Antibody Fv variants against a Tissierellia CRM domain-containing protein

The target is a CRM domain-containing protein from Tissierellia, possibly a single domain of it: MITSKERAFLKSKLNTMKPSMRIGKDGIKEETLKAIDLYLNKNEIMKIQILNNSDVEVMELFGELEEKLGVEFLAKLGSNLSIYRKSEKNKLLHEFEK

The starting Fv, with heavy (H:) and light (L:) chains each numbered sequentially, is: VH: EVQLVQSGAEVKKPGASVKVSCKASGYISPPATVHWVRQAPGQGLEWIGYIRAYIDYTTYRRKFQGRVTMTADTSTSTVYMELSSLRSEDTAVYYCARKEVFEIYREYWGQGTLVTVSS VL: DVQVTQSPSSLSASVGDRVTITCRSSQSLLDIFLLNRLSWYLHKPGKAPQLLIYEASNRASGVPDRFSGSGSGTDFTLTISSLQPEDFATYYCQQYKTTPLTFGQGTKVEIK

All structures and binding changes described here are computed predictions, and none has been checked by experiment.

The first mutant, I to S at position H:55, probably binds far less strongly than the starting design, which remains the baseline. H:I55, in CDR-H2, rests against target F73. With serine the complex cannot be modelled reliably, but a small polar side chain is presumably a poor substitute for a hydrocarbon one beside an aromatic ring.

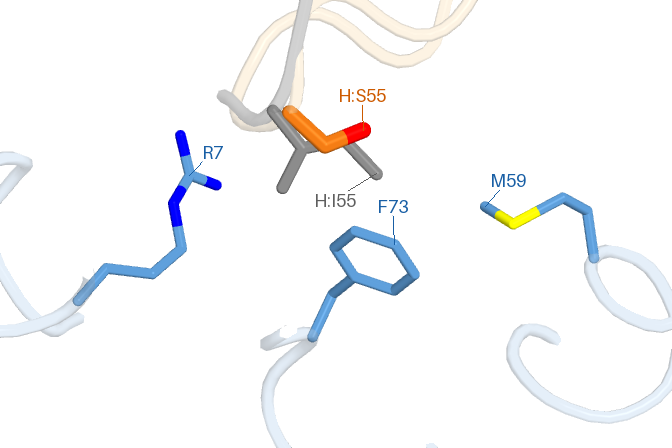
I to S at position H:55 is laid onto the baseline pose, with the old side chain gray, the new one orange, and target R7, M59 and F73 blue. Each close-up shows one of several predicted models, with close polar atoms joined by dashes; the description keeps to bonds found in a majority of the models.

The mutant with V to D at position H:101 shows reduced predicted binding. H:V101, in CDR-H3, lies against target E67. The placement of the aspartate is uncertain, though a likely cost is bringing a negative charge up to a glutamate. Valine stays.

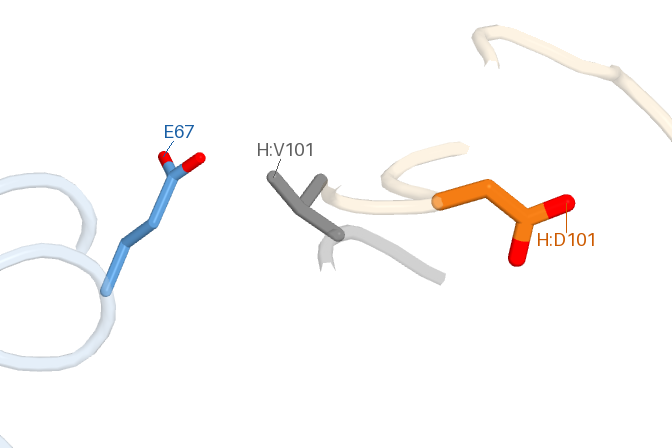
V to D at position H:101 is shown with target E67.

Predicted affinity after T to R at position L:99 is about unchanged. In CDR-L3, L:T99 hydrogen bonds to target E57, while arginine lies along that glutamate and forms a salt bridge with it. H:Y54 and H:V101 also pick up contact with target E66. These additions bring no clear benefit, and the replacement is not carried forward.

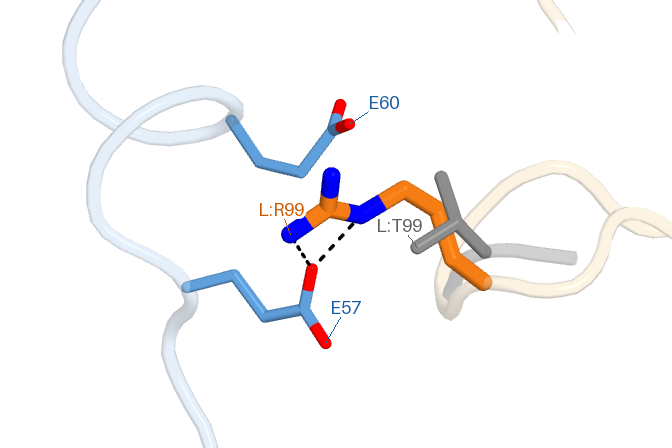
T to R at position L:99 is shown with target E57 and E60.

Judged against the baseline, P to I at position H:31 is predicted to diminish binding. H:P31, in CDR-H1, touches target M1, and the mutant yields no dependable structure for comparison. Proline restricts the backbone, so it may help hold the loop against the target's N-terminus. It is retained.

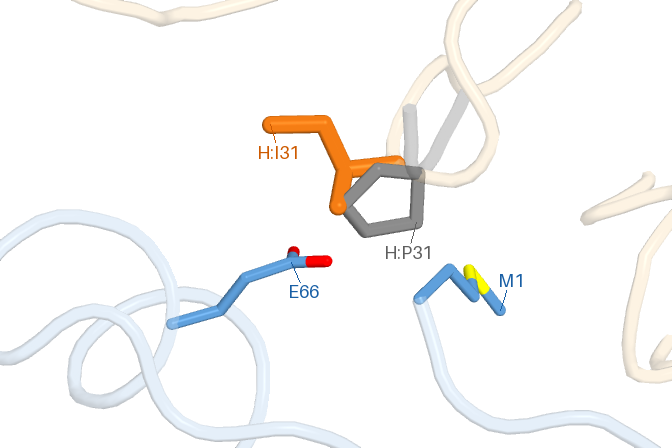
P to I at position H:31 appears beside target M1 and E66.

For R to L at position H:52, the computed result is a large loss of binding. H:R52, in CDR-H2, donates a hydrogen bond to the backbone of target M59. Leucine cannot be placed with confidence, but its side chain offers neither a donor nor a positive charge, and either could matter on this glutamate-rich helix. The baseline stands.

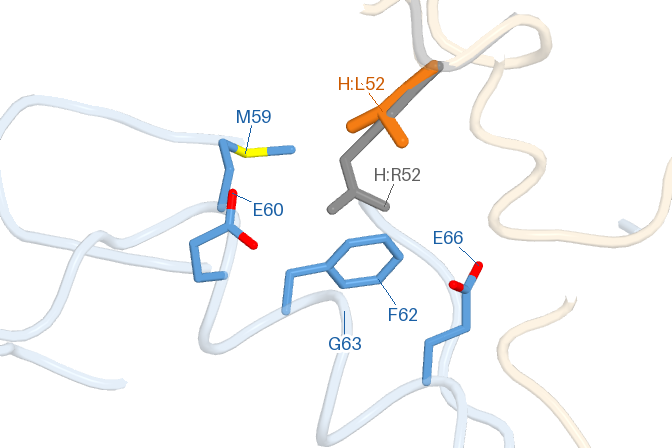
R to L at position H:52 is laid onto the baseline pose, with target M59, E60, F62, G63 and E66.

The mutant with I to E at position L:32 probably binds much less strongly and is set aside. L:I32, in CDR-L1, nestles against target G27, I28 and V56, and its backbone hydrogen bonds to that of I28. No reliable arrangement emerges for glutamate. Burying a carboxylate in this largely nonpolar patch would be expensive, which may account for the loss.

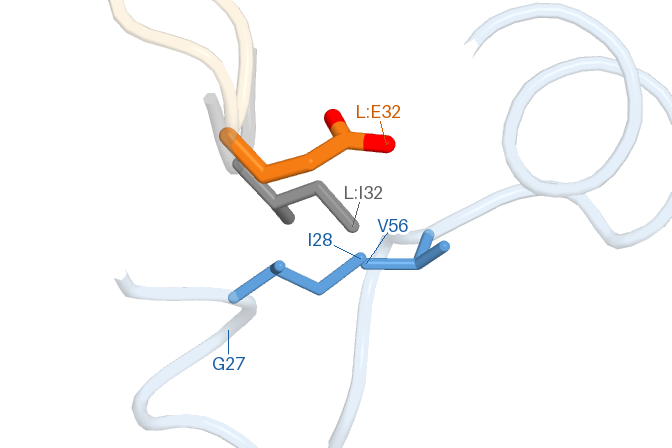
I to E at position L:32 is shown with target G27, I28 and V56.

The mutant with R to K at position H:52 shows greatly improved predicted binding and becomes the baseline. Lysine gives up the arginine's hydrogen bond and only grazes target M59 and E66. Elsewhere, H:Y54 and H:V101 settle against target E66, and L:D31 approaches the like-charged target E64.

These contacts do not explain so large a gain, especially as the same E66 packing appears with L:R99 to no advantage. Taken with the leucine result, the outcome suggests that the position benefits from a positive charge and accommodates it better on a slimmer side chain.

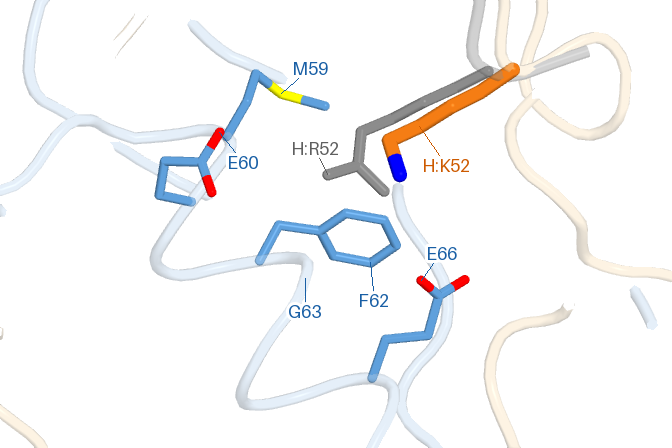
R to K at position H:52 appears among target M59, E60, F62, G63 and E66.

Predicted affinity after I to H at position H:104 is improved, and this replacement joins H:K52 in the baseline. The CDR-H3 isoleucine simply leans on target E67, whereas histidine hydrogen bonds to it. A polar partner plausibly suits the carboxylate better than a hydrocarbon does.

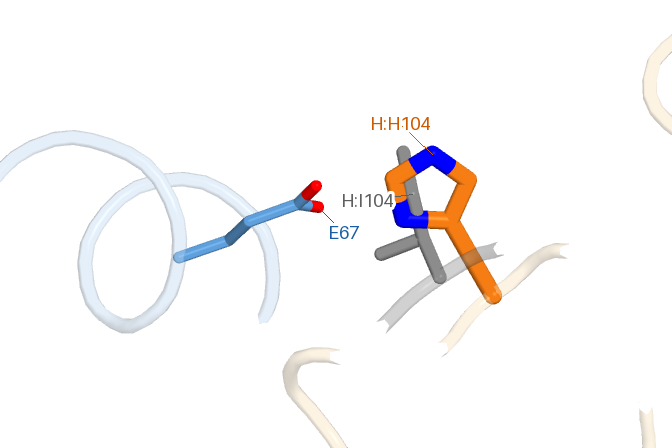
I to H at position H:104 is shown with target E67.

Against this baseline, Y to H at position H:57 is expected to weaken binding sharply. H:Y57, in CDR-H2, lies against target M59, while the histidine mutant has no trustworthy modelled position. Methionine pairs well with aromatic faces, and the smaller, more polar imidazole may cover it poorly. Tyrosine stays.

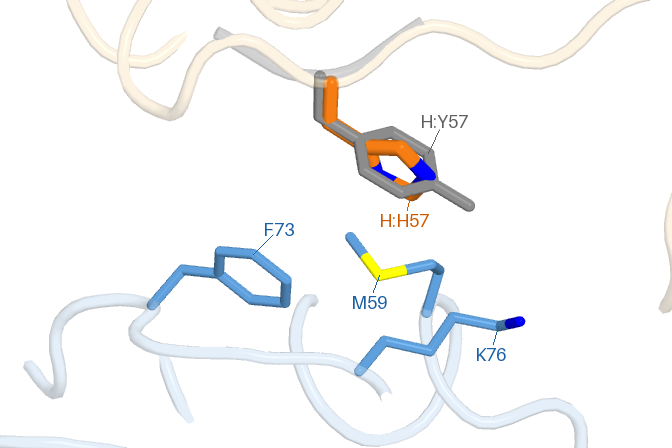
Y to H at position H:57 is laid onto the baseline pose, with target M59, F73 and K76.

For I to Y at position H:55 together with T to K at position L:99, the predicted result is a large loss of binding. In the baseline, H:I55 touches target R7 and F73. Tyrosine keeps both, reaches target M1 and F62, and hydrogen bonds to the F73 backbone. L:K99 trades the threonine's hydrogen bonds with target E57 for salt bridges to E57 and E60, and H:Y50 gains a hydrogen bond to target E60.

However, H:Y54 loses its packing and hydrogen bond with target E66, and L:K97 loses its salt bridge to target D55. The larger side chains may shift the Fv at the expense of these contacts, though their shares of the loss cannot be separated here. Neither is kept.

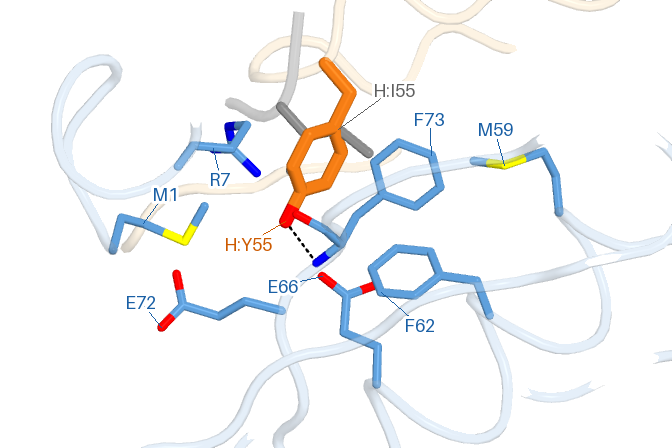
I to Y at position H:55 is shown with target M1, R7, M59, F62, E66, E72 and F73.

The mutant combining K to F at position H:52 with H to N at position H:104 probably binds far less strongly. The baseline has H:K52 against target M59 and H:H104 hydrogen bonded to target E67, but the mutant's contacts are unresolved. Losing the charge at H:52 would fit the leucine result, although the shorter asparagine could also contribute. Both replacements are dropped.

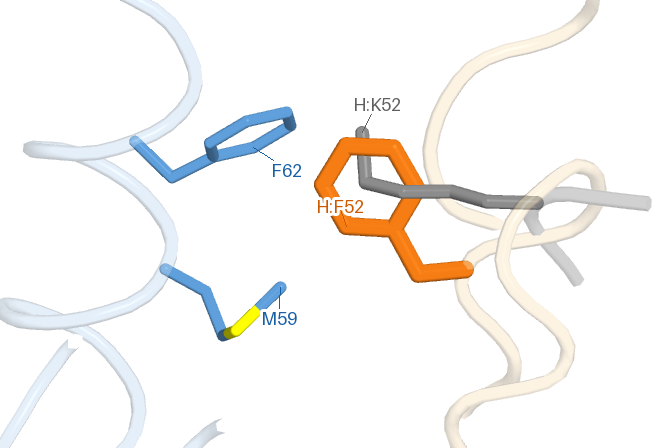
K to F at position H:52 appears beside target M59 and F62.

The mutant with V to R at position H:101 shows reduced computed binding. Valine now rests on target E66. Arginine keeps that contact and adds both a salt bridge and a hydrogen bond to the E66 backbone, so the contacts alone do not explain the loss. Since aspartate also fares worse, the site seems to prefer a compact, uncharged residue, perhaps because either charge must shed water to fit. Valine is retained.

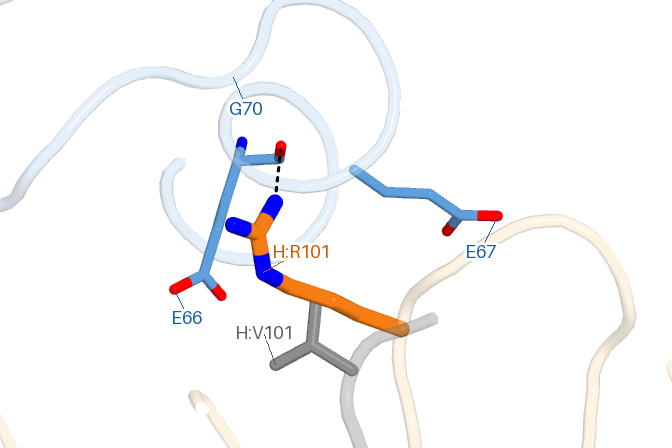
V to R at position H:101 is shown with target E66, E67 and G70.

Predicted affinity after I to V at position H:55 is reduced, leaving the baseline as it is. Valine, one carbon smaller, still meets target F73 but no longer reaches target R7. Alongside serine, and more tentatively tyrosine, this points to a hydrophobic site closely matched to the size of isoleucine.

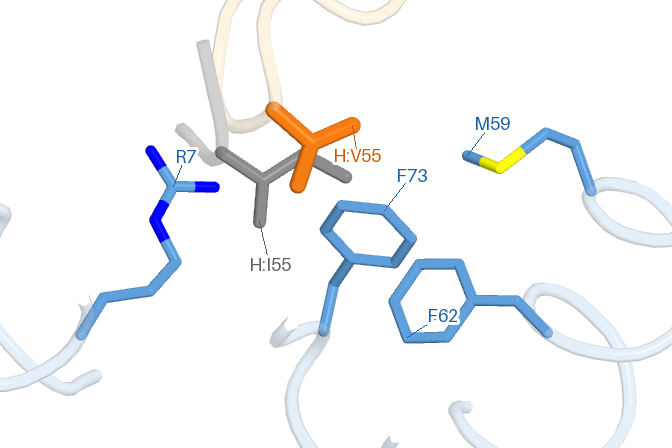
I to V at position H:55 is shown with target R7, M59, F62 and F73.

Judged against the baseline, Y to E at position H:105 confers improved predicted binding and is carried forward. Neither side chain at this CDR-H3 position holds a consistent contact with the target. Elsewhere, H:P31 meets target M1, L:D31 meets target E64, and L:I32 gains a backbone hydrogen bond with E64. At the same time, L:I32 loses contact with target G27 and V56, along with its backbone bond to target I28. The effect may be indirect, through loop shape or the seating of the Fv, but its cause is unclear.

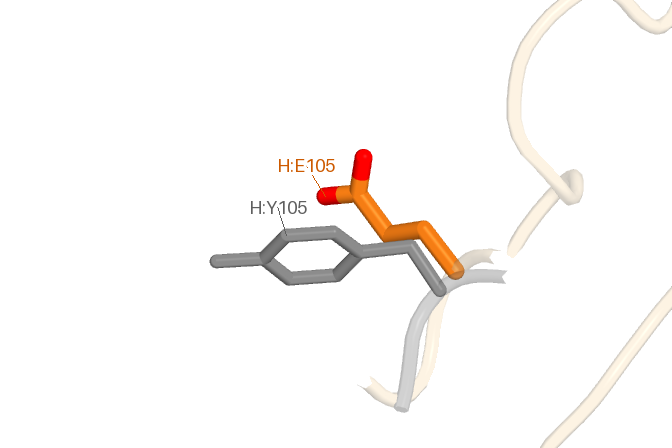
Y to E at position H:105 is shown with the old binder laid onto the new pose and no target residue near enough to draw.

For T to K at position L:99 on its own, the predicted result is a loss of binding. Threonine by now only brushes target E60, while lysine lies against target E57 and forms a salt bridge. H:H104 recovers its hydrogen bond to target E67 and L:I32 returns to target G27 and V56, but L:D31 and L:I32 lose their hold on target E64. That partial reversal of the previous shift may be the cost. As with arginine, pairing with E57 brings no net gain, and threonine stays.

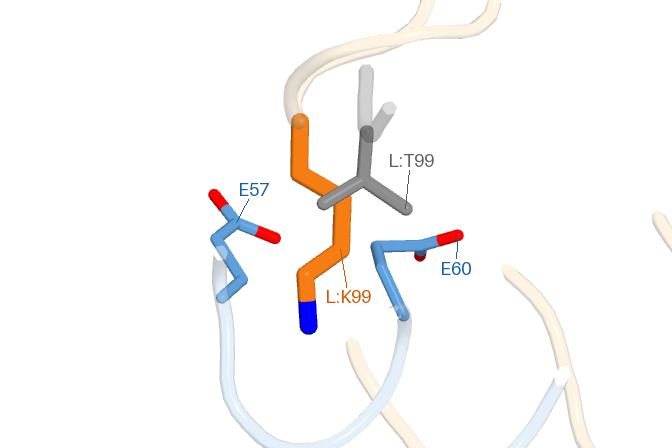
T to K at position L:99 appears beside target E57 and E60.

The mutant with H to K at position H:104 and I to Y at position L:32 shows improved predicted binding, and both replacements are kept. The histidine makes only marginal contact with target E67, and the lysine sits near target K68, a like charge that offers no obvious benefit. L:I32 touches target I28, E64 and L65. Tyrosine covers target I28, V56, L61 and E64, keeps the backbone hydrogen bond with E64, and adds a hydrogen bond to target E60. A ring with a polar tip plausibly suits this nonpolar patch and its acidic rim, but neither replacement is tested alone, so the credit belongs to the pair.

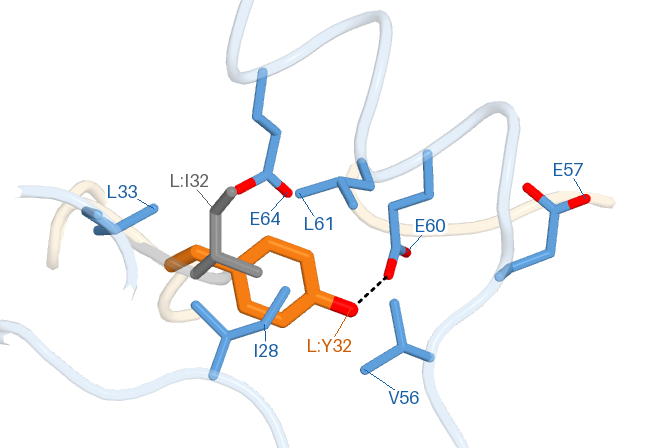
I to Y at position L:32 is shown with target I28, L33, V56, E57, E60, L61 and E64.

This last mutant is the best design overall, carrying H:K52, H:K104, H:E105 and L:Y32. Its interface is modelled with confidence, and it is predicted to bind far better than the start. Its sequence is: VH: EVQLVQSGAEVKKPGASVKVSCKASGYISPPATVHWVRQAPGQGLEWIGYIKAYIDYTTYRRKFQGRVTMTADTSTSTVYMELSSLRSEDTAVYYCARKEVFEKEREYWGQGTLVTVSS VL: DVQVTQSPSSLSASVGDRVTITCRSSQSLLDYFLLNRLSWYLHKPGKAPQLLIYEASNRASGVPDRFSGSGSGTDFTLTISSLQPEDFATYYCQQYKTTPLTFGQGTKVEIK

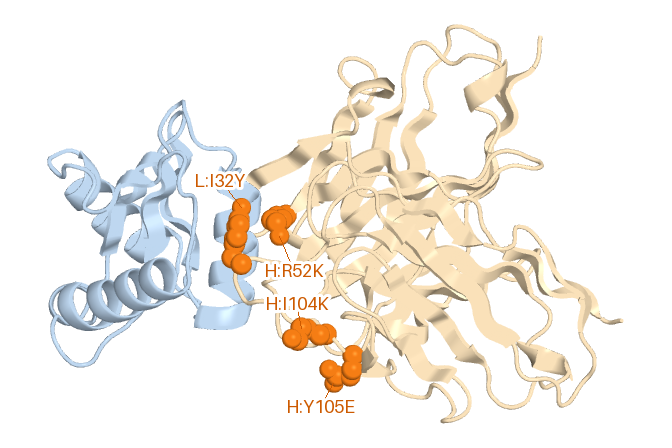
The whole final complex is shown with the target pale blue, the binder pale orange, and the side chains that differ from the start as orange spheres.

The predictions favor a binder that covers the nonpolar patches flanking the target's acidic helix. On the heavy chain, that means isoleucine at H:55 against target F62 and F73, tyrosine at H:57 on target M59, proline at H:31 on target M1, and a compact valine at H:101 against target E66 and E67. On the light chain, it means a large uncharged residue at L:32 near target I28. H:Y54, on target M1 and E66, and L:F33, on target L33, L65 and L69, also form part of the modelled interface, though neither is varied.

Among polar residues, the predictions most clearly favor lysine at H:52, and they prefer glutamate to tyrosine at H:105 despite its lack of a steady target contact. Histidine is preferred to isoleucine at H:104, while lysine there is supported only together with L:Y32. They disfavor shrinking H:55 or H:57, making H:52 hydrophobic, and placing an acid at L:32 or either charge at H:101. They also give no support to adding positive residues simply because the helix is acidic, since new salt bridges from L:99 and H:101 leave predicted binding unchanged or weaker.